Designing a minibinder against PilZ

The binder covers a patch of strands and adjoining loops on the pilus assembly protein PilZ from Hyphomicrobiales, a surface that mixes hydrophobic and charged side chains. The structures are computed, and every gain or loss in binding is a prediction untested by experiment.

Target sequence, possibly one domain of the protein: MENRQHLRKRTFLGAKIVLDGGHSVFDCVVRDLSEAGARLKVQNVVSVPETFKLQISDGRTYKATVKWRRIDAVGVSFSED

Starting binder, a helical chain of 71 residues: SEEYLNILRRHGLSRAVERFRIGFDPRDAEELFDAIVNGGLSAEEIARKFGIDDPNILRMLRSMVRVLRAQ

Co-folded model of the target and the binder:
């Protein structure tokens, strides 16, 4: 029986939300991470655009699309360029 | 308290404070800072308790522990 890796890993990773053109950068914290997406804790959810680049402190970079928003968090999916 | 936050800011740890306040709900953040101040746990023990697994964040935690426990 083949297992699929869709597990979300609880984590506490520093990260940056980089807006189009690199003009604005916001700090965030990655709390749940999988190959397909993440839950990001943010200070100001309304400032997070629907699409952005996520730069994790360990060097990983993702193209992220918002799937849901809460008061202090966003759920995102990752895509390839 | 504001005193501990001001001490951390004076020691160049404002970014660390911001990270923890963003990453934790308010109650969890309060428990974290209490653990840092109380002196009963090492930084590594605190990291395990609070799920801190980013080496850069752990380094920030170690610095906060060192600074606050020297007061």
């Amino acid at each position: 029986m083949e297992n699929r890796q869709h597990l979300r890993k609880r984590t506490f990773l520093g990260a940056k939300i980089v807006l189009d053109g690199g003009h604005s950068v916001f700090d965030c914290v990655v709390r749940d991470l999988s190959e397909a997406g993440a839950r990001l804790k943010v200070q100001n959810v309304v400032s997070v655009p629907e699409t952005f680049k996520l730069q994790i402190s360990d060097g990983r970079t993702y193209k992220a699309t918002v799937k849901w928003r809460r008061i202090d968090a966003v759920g995102v999916s990752f895509s390839e360029d | 308290s504001e005193e501990y936050l001001n001490i951390l800011r004076r020691h160049g740890l404002s970014r660390a404070v911001e990270r923890f306040r963003i990453g934790f709900d308010p109650r969890d953040a309060e428990e974290l800072f209490d653990a840092i101040v109380n002196g009963g746990l090492s930084a590594e023990e605190i990291a395990r308790k609070f799920g801190i697994d980013d080496p850069n964040i752990l380094r920030m935690l170690r610095s906060m522990v060192r600074v606050l426990r020297a007061q």

Each design makes changes to the template, the best binder so far.

What does E18R do in the binder's second helix, where Glu18 only grazes target Gln43?

Prediction: The design comes out behind the template. It has no reliable pose, so contacts cannot explain the result.

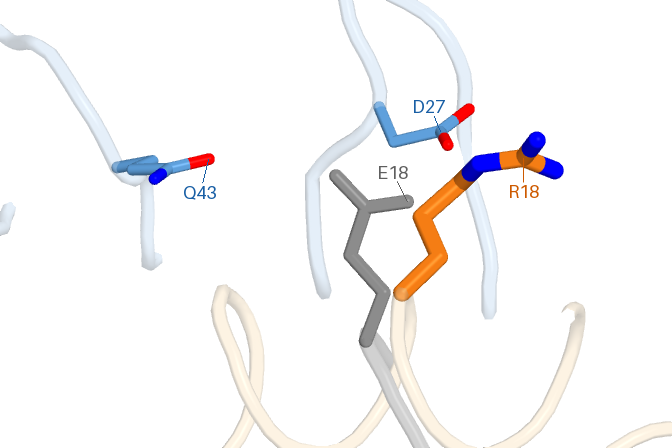
E18R on the earlier pose near target Asp27 and Gln43, with the old side chain gray, the new orange and target residues blue. Each close-up shows one of several predicted models, with close polar atoms joined by dashes; only those that persist from model to model count as bonds in the text.

Binder Gly23 hydrogen-bonds through its backbone to target Arg31. How does G23I fare?

Prediction: It falls behind and cannot be placed with confidence. A branched side chain may crowd this close approach.

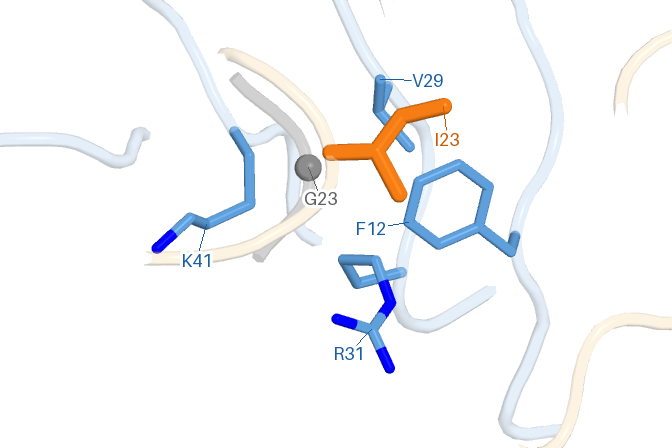
G23I on the earlier pose, with target Phe12, Val29 and Arg31.

Binder Arg19 lies against target Asp27 and Val29, forming a salt bridge with the aspartate. What follows from R19Y?

Prediction: This design comes out ahead and becomes the template. Tyr19 rests on target Gly14, while binder Ile22 loses touch with target Gln43. Glycine's lack of a side chain probably leaves room for the ring.

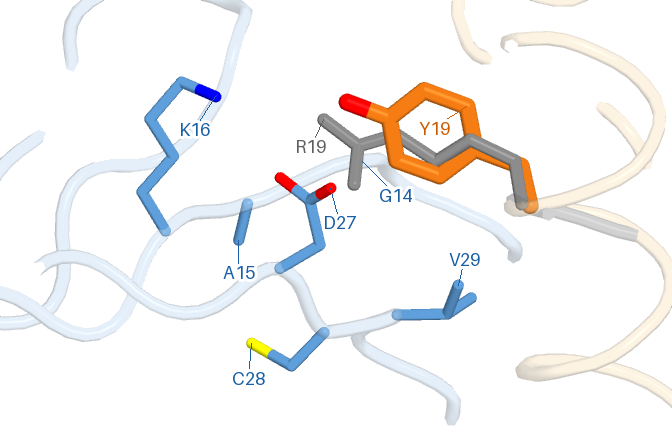
R19Y with target Gly14, Asp27 and Val29.

What about I52V, which shortens a binder loop residue resting on target Phe12?

Prediction: Valine comes out behind, with no dependable pose. Isoleucine's extra carbon may be needed to reach the ring.

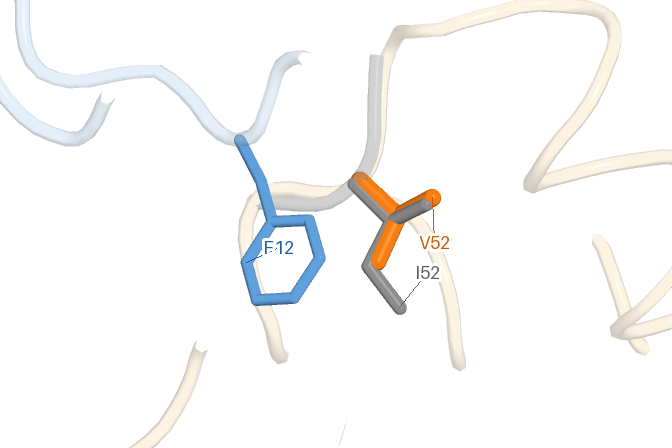
I52V on the earlier pose, beside target Phe12.

Binder Arg15 forms a salt bridge with target Asp27 near the like-charged Lys16, and binder Ile57 touches target Phe12. How do R15Y and I57V do together?

Prediction: They land far behind, and the pose is uncertain. Losing the salt bridge or thinning the hydrophobic contact could each be responsible.

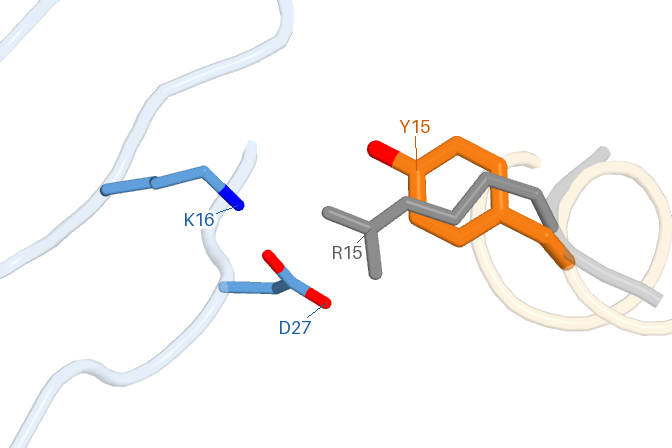
R15Y on the earlier pose, with target Lys16 and Asp27.

Asp28, in the binder's third helix, makes no lasting contact with the target. What does D28E do?

Prediction: It comes out far ahead and is carried forward. Glu28 has no steady contact either, but binder Asp54 gains a backbone-to-backbone hydrogen bond with target Phe12. The effect may be indirect, perhaps because glutamate suits a helix better than aspartate.

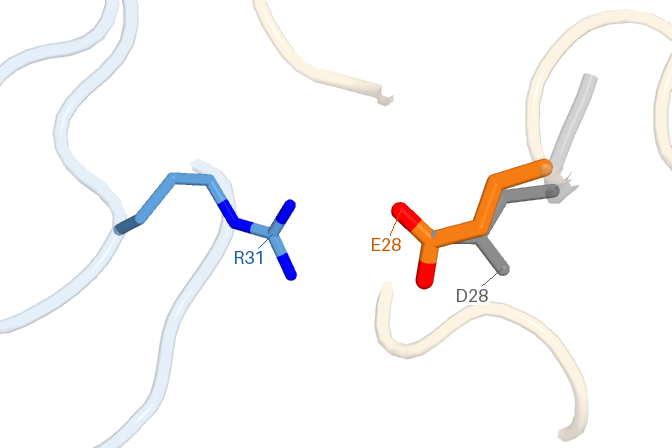
D28E with target Arg31.

How does E28M fare, removing the charge from this same noncontacting position?

Prediction: The design drops far behind. Met28 also lacks a steady contact, the pose shifts, and the new backbone bond disappears. Methionine suits helices too, so glutamate's charge probably matters along with its shape.

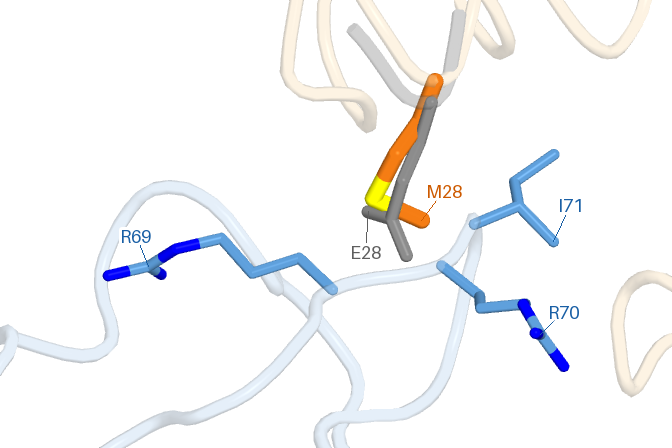
E28M with the old binder laid onto the new pose, and target Arg69, Arg70 and Ile71.

In the template, binder Glu18 sits near the like-charged target Asp27, while Ala29 in the binder's third helix has no steady target contact. What happens with E18R plus A29L?

Prediction: The pair comes out ahead, and both changes enter the template. Arg18 lies against target Asp27 in a salt bridge, and Leu29 stays off the interface. The binder loses the Arg15 salt bridge, along with Phe20's packing and Asp54's backbone bond to target Phe12. Turning repulsion into attraction plausibly helps, but E18R alone comes out behind in the starting binder, so any benefit seems to depend on Leu29 or the intervening changes.

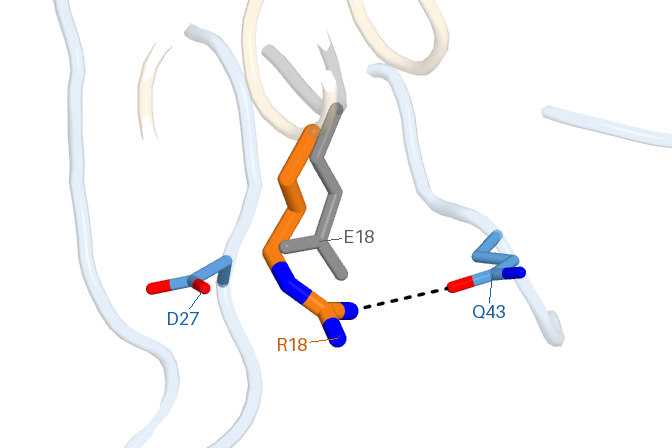
E18R with target Asp27 and Gln43.

Binder loop residue Asp53 touches target Thr11 and hydrogen-bonds to it and to the backbone of target Phe12. What does D53L bring?

Prediction: It finishes far behind. Leucine merely brushes target Arg10, Thr11 and Phe12. Its side chain cannot form hydrogen bonds, which likely explains the loss.

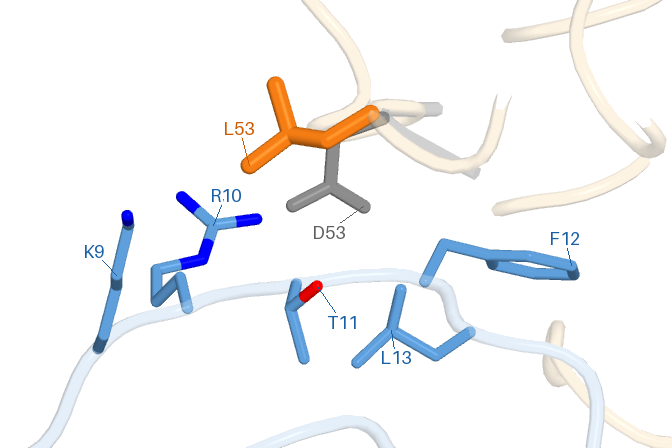
D53L with target Arg10, Thr11 and Phe12.

Next door, binder Asp54 rests on target Leu13 and hydrogen-bonds to target Ser57 and the Gly14 backbone. How does D54N compare?

Prediction: Asparagine comes out far behind. It keeps the packing but loses those hydrogen bonds, although the backbone of binder Phe50 gains one to target Arg31. The site seems to need a carboxylate as acceptor.

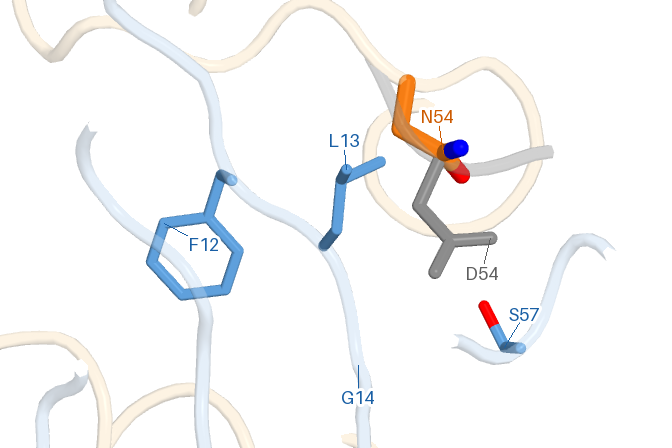
D54N with target Leu13, Gly14 and Ser57.

Binder Tyr19 now lies against target Gly14 and Asp27 and hydrogen-bonds to the latter. What is the effect of Y19A?

Prediction: The design ends up far behind. Alanine only skims target Phe12 and Val29, probably leaving the ring's space empty.

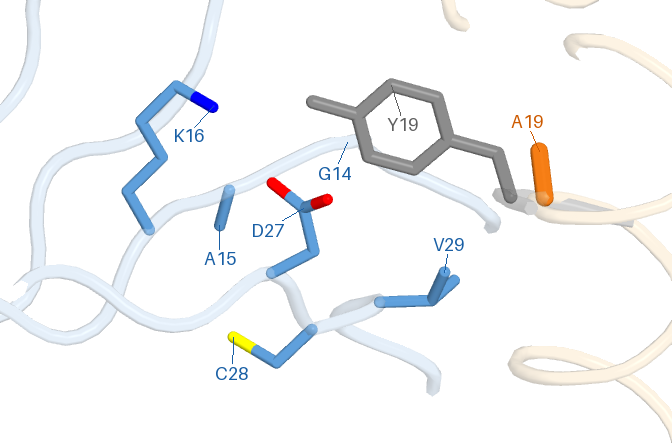
Y19A with target Gly14, Asp27 and Val29.

What if G23D puts an acid where the binder's backbone bonds to target Arg31?

Prediction: It comes out far behind, without a trustworthy pose. As isoleucine also trails here, a lack of room or a need for glycine's backbone angles seems likely.

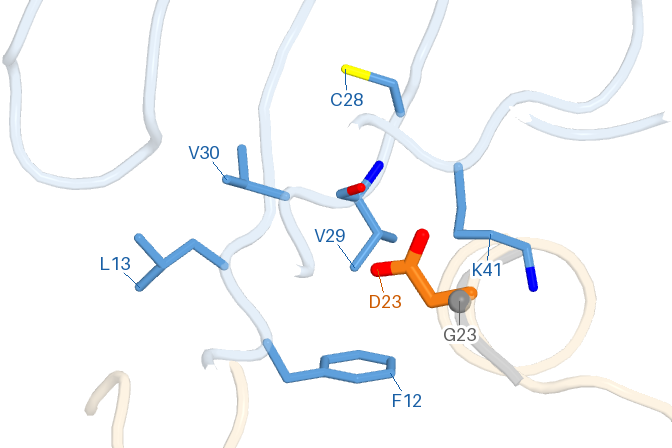
G23D on the earlier pose, with target Phe12, Val29 and Lys41.

Y19T replaces the ring lying on target Gly14 and Asp27, and G39K alters a binder loop residue with no steady target contact. How does the combination do?

Prediction: It comes out behind. Thr19 grazes target Phe12 and Val29, and Lys39 finds no lasting partner. Binder Phe20 regains target Phe12, and the backbone of binder Lys49 bonds to target Arg10. This design alone cannot separate the two changes.

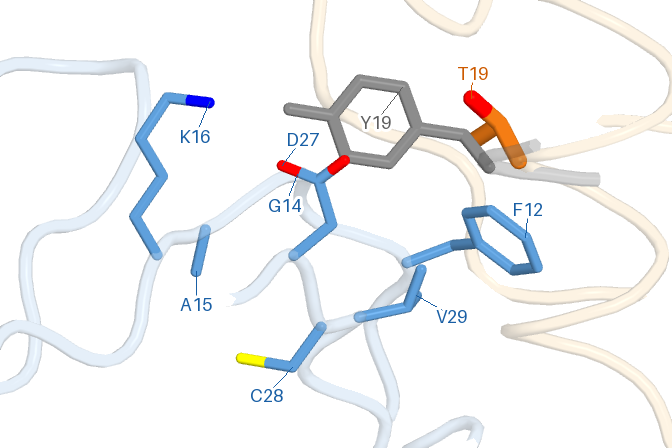
Y19T with target Phe12, Gly14, Asp27 and Val29.

Binder Phe24 leans on target Phe12, and binder Asp53 bonds to target Thr11 and the Phe12 backbone. What comes of F24M with D53N?

Prediction: Together they fall behind. Both new residues keep the old contacts, Asn53 adds a bond to the backbone of target Arg10, and binder Phe20 returns to target Phe12. The contacts do not explain the loss, though the missing ring or charge might.

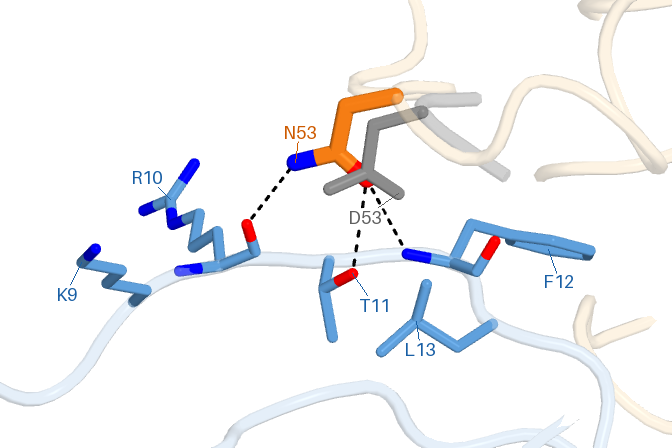
D53N with target Arg10, Thr11 and Phe12.

How does Y19T do alone, again removing the tyrosine from target Gly14 and Asp27?

Prediction: It comes out about level, and the template stays. Thr19 only brushes target Phe12 and Val29, while binder Ile57 gains contact with target Leu13. The ring thus seems dispensable, and G39K is the likelier cost in the earlier pair. Threonine may fill space that alanine cannot, though their similar contacts leave this unclear.

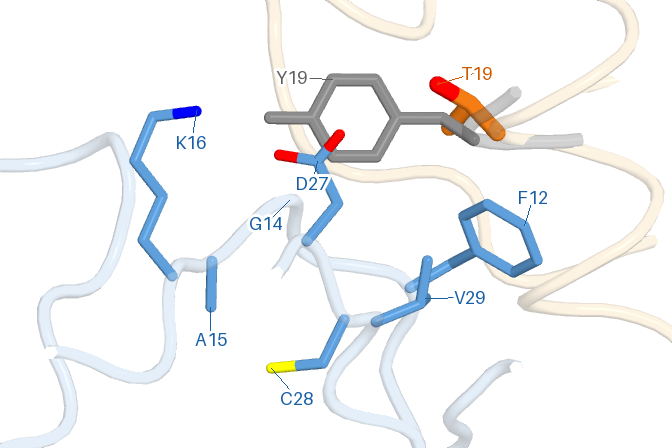
Y19T alone, with target Phe12, Gly14, Asp27 and Val29.

What does D54F do where the binder's aspartate touches target Leu13 and bonds to target Gly14 and Ser57?

Prediction: Phenylalanine lands far behind, with no reliable placement. As with asparagine, losing the carboxylate is the probable cause, and bulk may add to it.

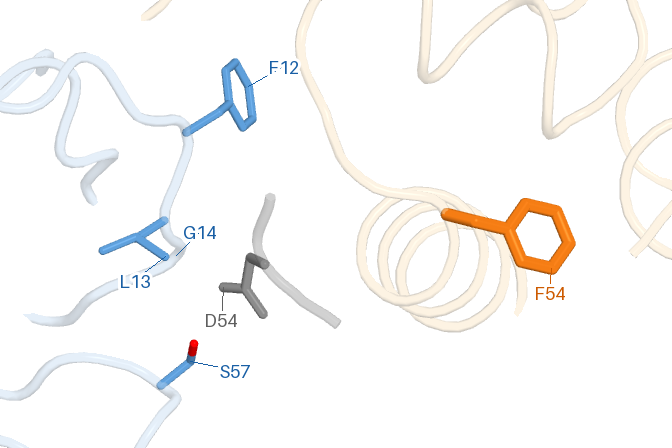
D54F on the earlier pose, with target Leu13, Gly14 and Ser57.

Binder Arg18 pairs with target Asp27, and binder Ile22 nestles among target Asp27, Cys28, Val29, Lys41 and Val42. How do R18K and I22R fare?

Prediction: They come out far behind. Lys18 holds no steady contact, and Arg22 keeps only target Val29 and Lys41 while adding a hydrogen bond to target Gln43. Binder Tyr19 leaves target Gly14, and binder Asp53 gains target Leu13. The lost salt bridge, the reduced packing or both may be responsible.

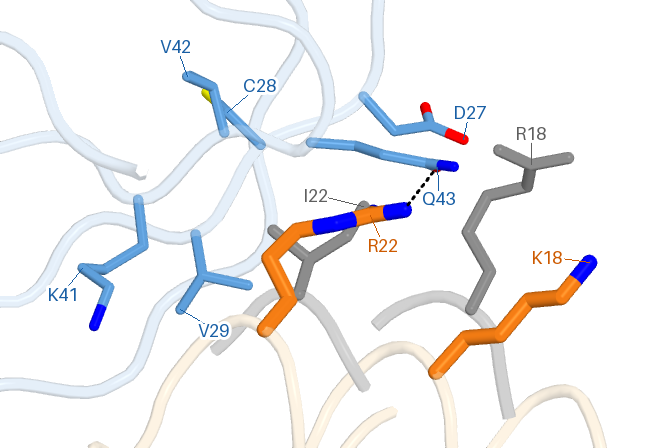
I22R and R18K with target Asp27, Val29, Lys41 and Gln43.

The best design carries E18R, R19Y, D28E and A29L, and comes out far ahead of the start in the prediction.

Its sequence: SEEYLNILRRHGLSRAVRYFRIGFDPRELEELFDAIVNGGLSAEEIARKFGIDDPNILRMLRSMVRVLRAQ

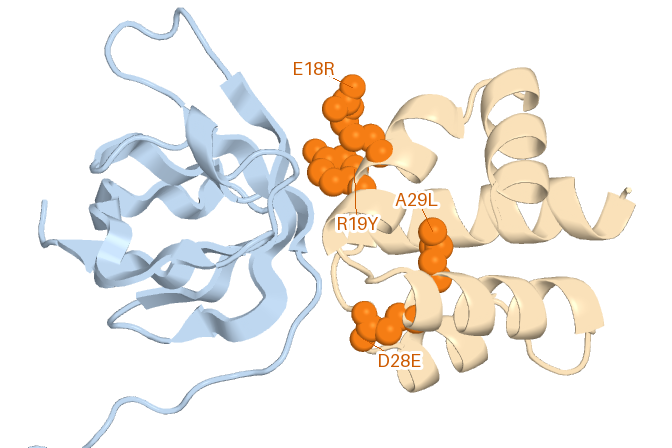
The final complex, with the target pale blue, the binder pale orange and side chains that differ from the start as orange spheres.

The predictions favor a binder with aspartates at 53 and 54, hydrogen-bonding to target Thr11, Ser57 and the backbone of Phe12 and Gly14. They also favor hydrophobic cover for target Phe12 from binder Phe24, Ile52 and Ile57, though only Ile52 is tested alone.

Along the binder's second helix, the preferred arrangement has Arg18 facing target Asp27, tyrosine or threonine at 19, Ile22 against the strands, and glycine at 23. Away from the interface, it has Glu28 and Leu29. Support for Arg18, Ile22 and Leu29 comes only from paired changes.

In the binder, the predictions argue against replacing either of those loop aspartates, adding a side chain at 23, shrinking 19 to alanine, putting methionine at 28, or trimming the residues that surround target Phe12.